Scientist: The target is a universal stress protein from Halobacteriales: MTVLAAVDGERDYDRVVAVGKDLAEAHDETLVVLHVMPDEEFADRQEKPDYYLDTAEEDARSTARRVVRATLGGFDGVEVAGEVGDVVETIIREAGYREARYIVAGGERRSPVGKALFGDVTQDLLLEATCPVVTVLRDRYEAEDRDA

The starting minibinder is: SLAEKMIEATAEYAKIQANKDVEGAKALIVKIREIEEELKDAINSGKEKDEDGFTRAELMAFYVLFIKHEAQLRVLIARNSQ

In silico complex, binder last:
């Protein structure tokens, strides 16, 4: 079994990965860090010649790798993965295929002027996932240098 | 052919979902993963169209659909078994 951390690649340091690593170590398991490139983004990138699905999967994997390096400083006990597709459905497929113990996903603290506490991806995972989901709340102002 | 496999799998998917057929879902996932790999091979071939005349964009749409089918079969299994 593994712990599956789903990262959106919007930041280099990601508490989703840090929390996922803690959980994986607590169970003596590997951490899988997954980035899913949305199929809409893949379609946009196909305007370039020789941009194939394998290319996009490697780009998605590189995104996961960058987040792991920035967050953990290394790859001990970590596998990076990249996929292309519908984000929620791909995470559910990968969690089932890998027999994940947990899915770790991000959420945002409520904004005074923003929308719901959870994004659509995390909300859909909480309703549809086949294993427990651990939601890591981030302060979006902490992700920037405003409140550091 | 890939087209025939996709047509058959889609029909099986509909029946499995309607009947909540857990054992059928497990068997169909194996076929769907084969379809996913054939779609990836076709998409990565560099050809503008595959053997059945599908463009890469159409093949990619099928790939996304079959990932969704697999995910939803795994949900069905989890909700209807121990």
């Amino acid at each position: 079994m593994t712990v599956l951390a789903a990262v959106d690649g919007e930041r280099d340091y990601d508490r989703v990965v840090a929390v996922g690593k803690d959980l994986a170590e607590a169970h003596d398991e590997t951490l899988v860090v997954l980035h899913v490139m949305p199929d809409e983004e893949f379609a946009d990138r196909q305007e370039k010649p020789d941009y194939y699905l394998d290319t996009a999967e490697e780009d998605a994997r590189s995104t996961a790798r960058r987040v792991v390096r920035a967050t953990l400083g290394g790859f001990d006990g970590v596998e990076v993965a990249g996929e292309v597709g519908d984000v929620v459905e791909t995470i559910i497929r990968e969690a089932g295929y890998r027999e994940a113990r947990y899915i770790v996903a991000g959420g945002e603290r409520r904004s005074p002027v923003g929308k719901a506490l959870f994004g659509d991806v995390t909300q859909d995972l909480l309703l549809e996932a086949t294993c427990p989901v651990v939601t890591v709340l981030r302060d979006r102002y902490e992700a920037e240098d405003r409140d550091a | 052919s890939l087209a025939e496999k996709m047509i058959e799998a889609t029909a099986e998917y509909a029946k499995i979902q309607a009947n909540k057929d857990v054992e059928g879902a497990k068997a169909l996932i194996v076929k769907i993963r084969e379809i996913e790999e054939e779609l990836k091979d076709a998409i990565n071939s560099g050809k503008e169209k595959d053997e059945d005349g599908f463009t890469r964009a159409e093949l990619m749409a099928f790939y996304v659909l079959f990932i969704k089918h697999e995910a939803q079969l795994r949900v069905l299994i989890a909700r209807n078994s121990q």

Colleague: All structures and binding effects here are inferred by computation, not measured.

Scientist: Is p.Glu36Tyr, in the binder's second helix, an upgrade?

Colleague: No, a large predicted downgrade, so it is dropped. Glu36 forms a salt bridge with the target's Arg93, whereas the tyrosine variant cannot be placed reliably on the target. A bulky ring may fit poorly here, but there are no new contacts to confirm that.

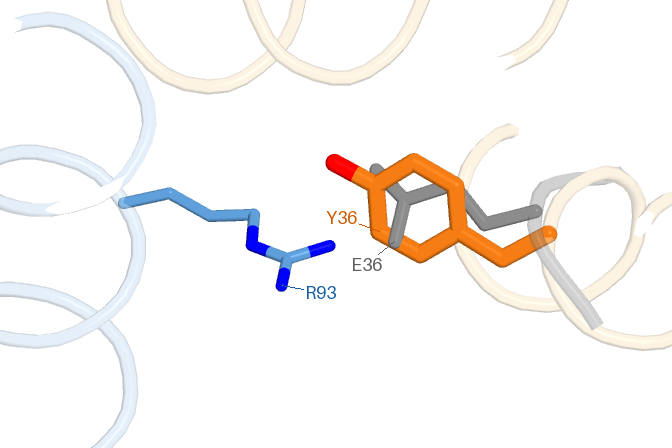
Close-up of p.Glu36Tyr, overlaid on the earlier pose near the target's Arg93, with the old side chain gray, the new one orange and target residues blue. Here and below, any dashes link polar atoms that lie close in one sampled model; the discussion ignores those that don't recur across predictions.

Scientist: How does p.Arg74Tyr, in the third helix, alter the way the binder recognises the target?

Colleague: Predicted recognition improves, making this the best design so far. Arg74 rests against the target's Gly96 and Tyr97. Tyrosine keeps those contacts and also reaches the target's Arg93, which gains a salt bridge with the binder's Glu70. A flat ring probably suits the surface that glycine leaves open, and it removes a positive charge near Arg93.

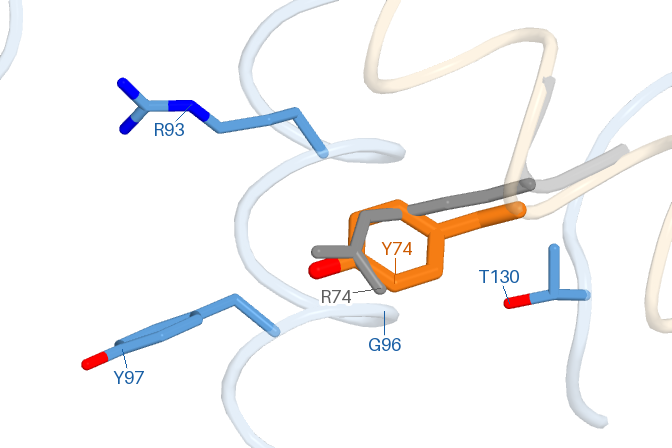
Close-up of p.Arg74Tyr with the target's Arg93, Gly96, Tyr97 and Thr130.

Scientist: Can you tell me whether p.Tyr63Asn, also in the third helix, improves affinity?

Colleague: No, predicted affinity drops sharply, and we keep Tyr63. Its side chain lies against the target's Leu53, while asparagine yields no trustworthy complex. A short, polar group presumably cannot cover that hydrophobic leucine.

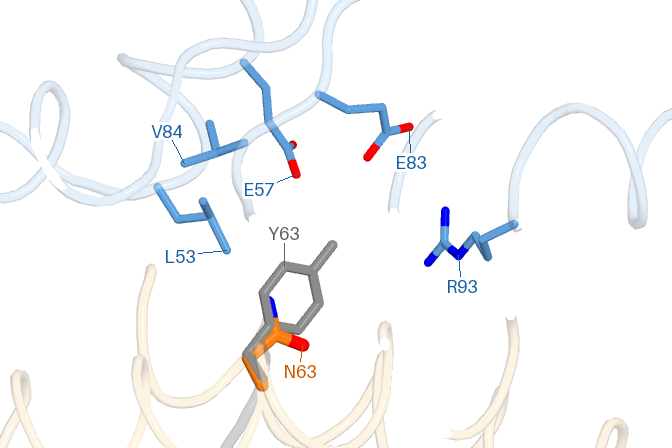
Close-up of p.Tyr63Asn, overlaid on the earlier pose near the target's Leu53, Glu57 and Val84.

Scientist: Would p.Tyr63Gln bind any differently from the best design so far?

Colleague: Yes, far more weakly in the prediction, so Tyr63 stays. Again no dependable binding arrangement emerges. Glutamine reaches further than asparagine, but the extra length seems no substitute for a broad ring against the target's Leu53.

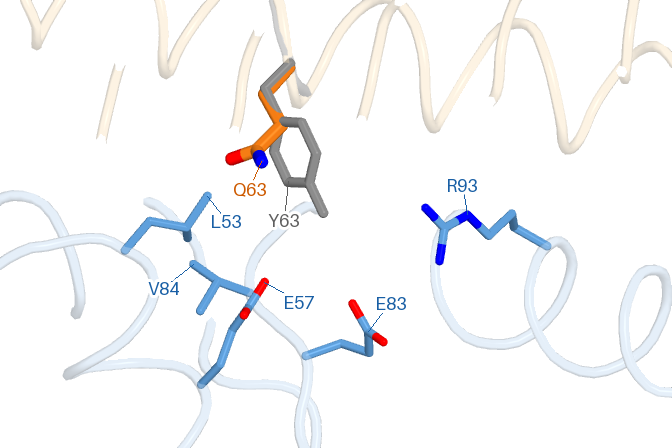
Close-up of p.Tyr63Gln, overlaid on the earlier pose near the target's Leu53, Glu57 and Val84.

Scientist: Can I order p.Arg33Gln, in the second helix, without worrying about losing binding?

Colleague: No, binding is expected to fall steeply, and the edit is discarded. Arg33 touches the target's Tyr97 but sits close to the like charge of its Arg93. Removing that repulsion sounds helpful, yet the glutamine variant has no reliable placement. The contacts don't explain why.

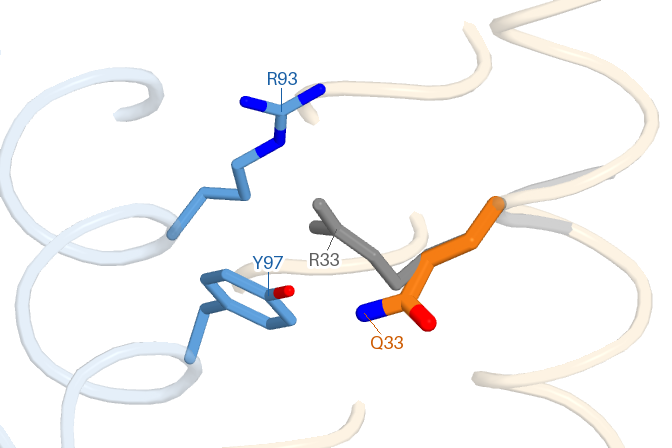
Close-up of p.Arg33Gln, overlaid on the earlier pose near the target's Arg93 and Tyr97.

Scientist: Are p.Arg33Met, p.Ile43Arg and p.Asn44Gln together an upgrade?

Colleague: No, a major predicted downgrade, and none is kept. Besides changing position 33, this alters two more residues of the second helix. Ile43 touches the target's Leu53, and Asn44 hydrogen bonds to the backbone of its Leu53 and Asp54. The variant gives no credible complex. A charge beside leucine or an overlong amide could hurt, but the effects cannot be separated.

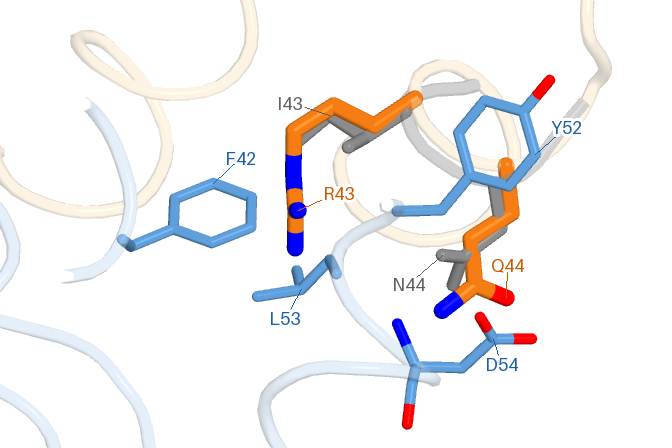
Close-up of p.Ile43Arg and p.Asn44Gln, overlaid on the earlier pose near the target's Phe42, Tyr52, Leu53 and Asp54.

Scientist: How does p.Glu36Asp change recognition?

Colleague: Predicted recognition worsens, so Glu36 remains. Aspartate keeps the salt bridge with the target's Arg93, and the binder's Ile67 even gains contact with the target's Glu89. Those contacts don't account for the decline, though aspartate is generally less comfortable in a helix than glutamate.

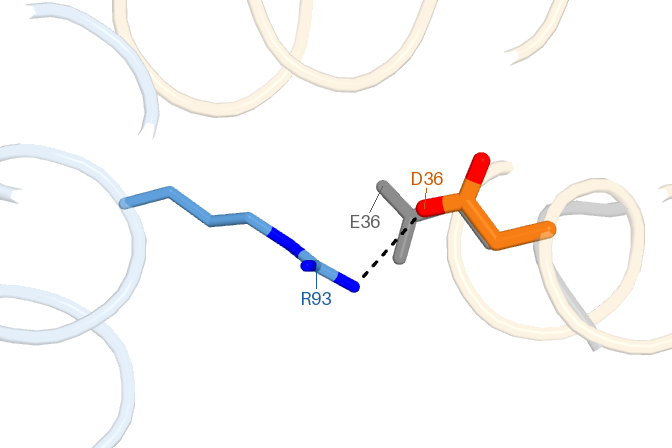
Close-up of p.Glu36Asp with the target's Arg93.

Scientist: Do p.Ala71His, p.Val75Leu and p.Ala78His, along the third helix, improve affinity?

Colleague: No, computed affinity drops heavily, and the set is left behind. Ala71 nestles against the target's Glu89, Ile92 and Arg93. Val75 only grazes the target's Ile92, Glu128 and Thr130, and Ala78 meets that same threonine. With all three enlarged, the binder's position becomes uncertain. Crowding is plausible, but no single edit can be blamed.

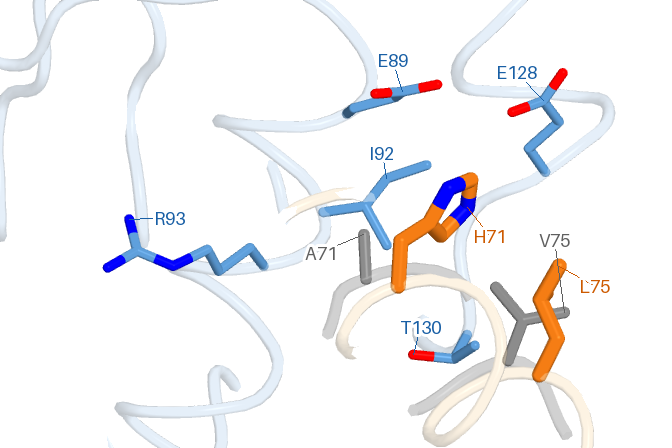
Close-up of p.Ala71His and p.Val75Leu with the target's Glu89, Ile92, Arg93, Glu128 and Thr130.

Scientist: Would p.Arg33Phe bind any differently from the best design so far?

Colleague: No, essentially no differently in the prediction, so Arg33 stays. Phenylalanine gives up the contact with the target's Tyr97 and merely brushes its Arg93, which also loses touch with the binder's Tyr74. Relief from charge repulsion may offset those losses, although that leaves the glutamine result unexplained.

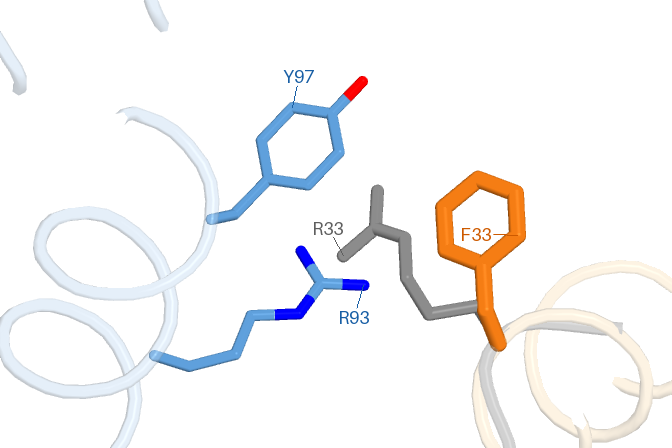
Close-up of p.Arg33Phe with the target's Arg93 and Tyr97.

Scientist: Can I order p.Asp50Asn, in the loop between the second and third helices, without risking binding?

Colleague: Yes, predicted binding improves, and it joins p.Arg74Tyr in the best design so far. Neither residue touches the target consistently, and the binder's Ile67 actually loses contact with the target's Thr90, so the contacts don't explain the gain. The target is acidic overall, and shedding a negative charge might help at a distance.

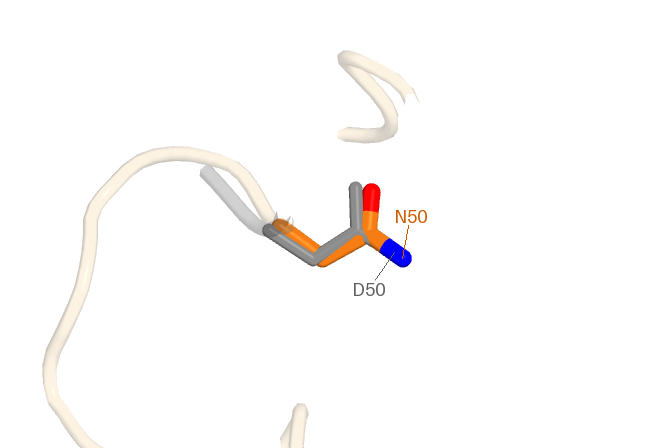
Close-up of p.Asp50Asn, with no target residue near enough to be drawn.

Scientist: Is the combination of p.Lys40His, p.Arg56Phe and p.Glu70Arg an upgrade?

Colleague: No, a severe predicted downgrade, so it goes no further. Lys40, in the second helix, touches the target's Leu53 and pairs with its Glu57. In the third helix, Arg56 skims the target's Tyr52, while Glu70 forms a salt bridge with its Arg93. The variant finds no convincing placement. Disrupting both charge pairs is a plausible cause, but no edit is isolated.

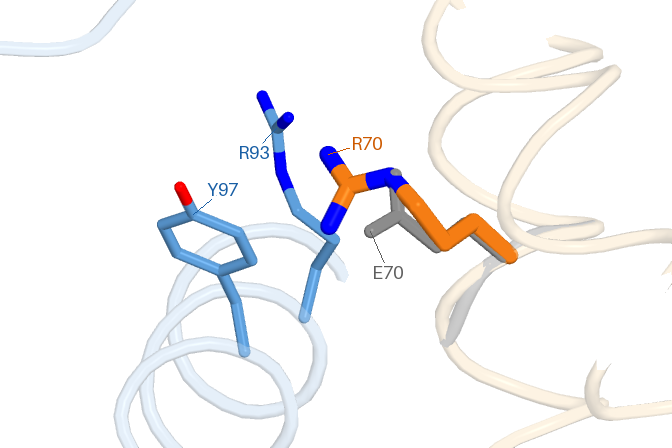
Close-up of p.Glu70Arg, overlaid on the earlier pose near the target's Arg93 and Tyr97.

Scientist: How do p.Ala11Lys, p.Glu36Lys and p.Ala61Lys together alter recognition?

Colleague: Predicted recognition improves, and all three enter the best design so far. Position 11, in the first helix, and position 61, in the third, make no lasting target contact before or after. Lys36 trades the salt bridge with the target's Arg93 for a nearby like charge, while the binder's Ile67 gains contacts with the target's Glu89 and Thr90. Added positive charge may suit this acidic target, though no one lysine can take the credit. Evidently the salt bridge at position 36 is dispensable in this combination.

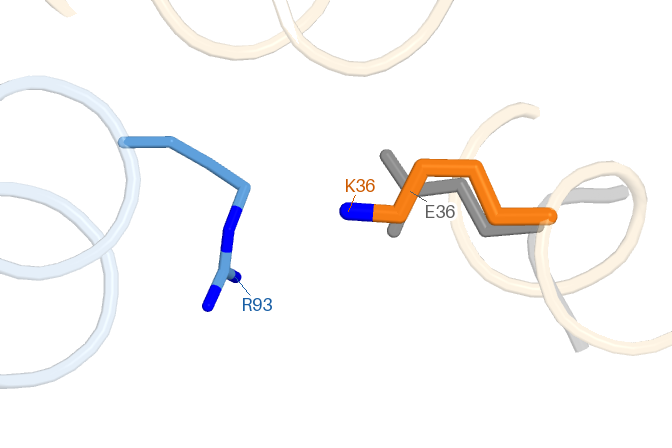
Close-up of p.Glu36Lys with the target's Arg93.

Scientist: Do p.Val64Lys, p.Ala71Phe and p.Tyr74Phe, all in the third helix, raise affinity?

Colleague: No, predicted affinity falls a long way, and none is adopted. Val64 rests on the target's Asp39, which lysine hardly reaches. Both phenylalanines keep their predecessors' contacts, and the binder's Lys68 gains a salt bridge with the target's Glu89. However, the binder's Met60 comes away from the target's Leu53 and Val84, and its Ile67 from the target's Glu89. That suggests the helix sits less snugly, though the responsible edit is unclear.

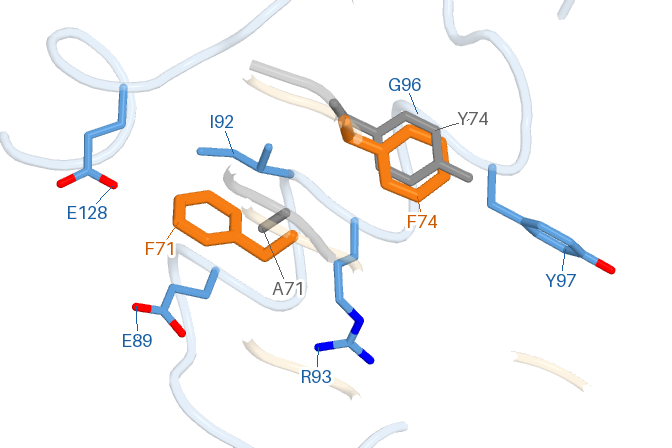
Close-up of p.Ala71Phe and p.Tyr74Phe with the target's Glu89, Ile92, Arg93, Gly96 and Tyr97.

Scientist: With p.Tyr63Arg, p.Ile67Lys and p.Lys68Arg, would binding differ from the best design so far?

Colleague: Yes, it is modelled as much weaker, so these are set aside. Along the third helix, Tyr63 covers the target's Leu53, Ile67 fits against its Glu89, Thr90 and Arg93, and Lys68 touches its Glu89. The variant cannot be positioned with any certainty. Replacing closely fitted nonpolar surface with flexible, charged side chains may be the trouble.

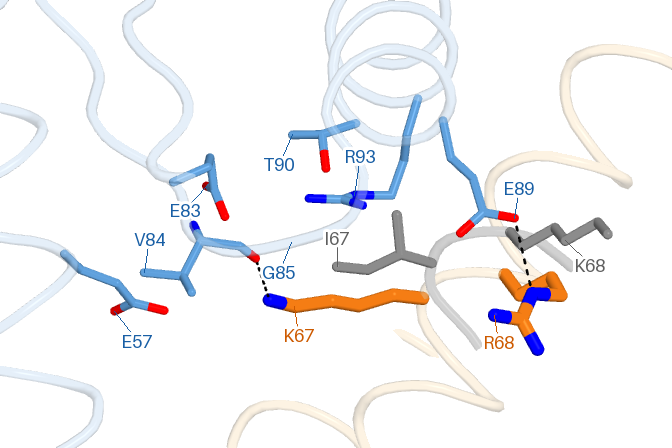
Close-up of p.Ile67Lys and p.Lys68Arg, overlaid on the earlier pose near the target's Glu89, Thr90 and Arg93.

Scientist: Can I order p.Tyr63Arg alone without worrying about losing binding?

Colleague: No, predicted binding drops greatly, and Tyr63 is retained. Arginine still touches the target's Leu53 and adds a salt bridge with its Glu57, while the binder's Lys40 gains one with the target's Asp54. But the binder's Ile67 loses contact with the target's Arg93. Taken with asparagine and glutamine, this suggests that tyrosine's ring matters more than extra charge pairs.

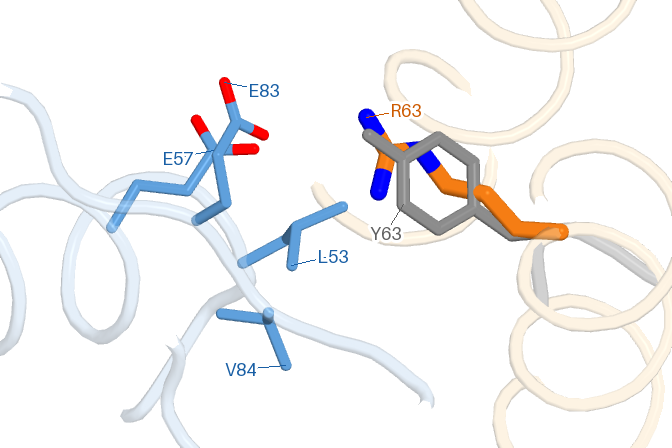
Close-up of p.Tyr63Arg with the target's Leu53, Glu57, Glu83 and Val84.

Scientist: Are p.Gly46Arg, p.Val64Phe and p.Ile67Met together an upgrade?

Colleague: No, a big predicted downgrade, and they are not kept. Gly46, in the loop after the second helix, scarcely meets the target's Tyr52, whereas arginine leans on it and pairs with the target's Asp54. Phe64 leaves the target's Asp39 for its Phe42, Val84 and Gly85. Met67 keeps the target's Arg93 but loses its Glu89 and Thr90. The binder also loses Asn44's hydrogen bond to the target's Leu53 backbone, Met60's contact with the target's Val84, and Glu70's salt bridge with the target's Arg93. Collectively, the new contacts seem to come at the expense of a better fit.

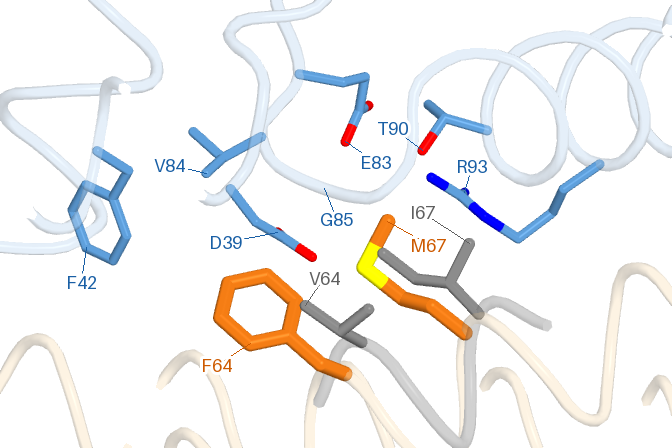
Close-up of p.Val64Phe and p.Ile67Met with the target's Asp39, Phe42, Val84, Gly85, Thr90 and Arg93.

Scientist: Which design is best overall?

Colleague: The one carrying p.Ala11Lys, p.Glu36Lys, p.Asp50Asn, p.Ala61Lys and p.Arg74Tyr. It is predicted to bind far better than the start, with a confidently modelled interface: SLAEKMIEATKEYAKIQANKDVEGAKALIVKIREIKEELKDAINSGKEKNEDGFTRAELMKFYVLFIKHEAQLYVLIARNSQ

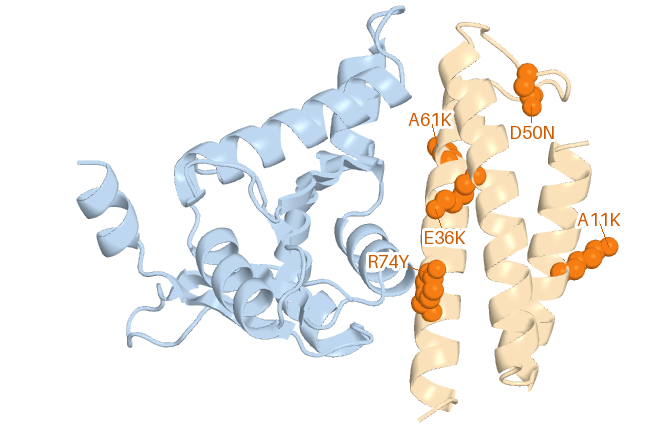
The whole final complex, with the target pale blue, the binder pale orange and the side chains that differ from the start as orange spheres.

Scientist: What does this target want from a binder?

Colleague: The predictions favor an interface carried by the second and third helices. Around the target's Leu53, they favor the binder's aromatic Tyr63 and nonpolar Ile43 and Met60. Nearby, the binder's Asn44 hydrogen bonds to the target's backbone and its Lys40 pairs with the target's Glu57. Against the target's helix from Glu89 to Tyr97, they favor branched Ile67, small Ala71, acidic Glu70 and a tyrosine at binder position 74. Of these, only positions 63 and 74 are supported by single edits. A more positive binder also appears favored, including at positions away from the interface.

The predictions argue against asparagine, glutamine or arginine at binder position 63, glutamine at 33, and tyrosine or aspartate at 36. Combinations that enlarge Val64 or Ala71, or replace Ile67, also fare badly. Preserving the close fit of the helices appears to matter more than adding salt bridges.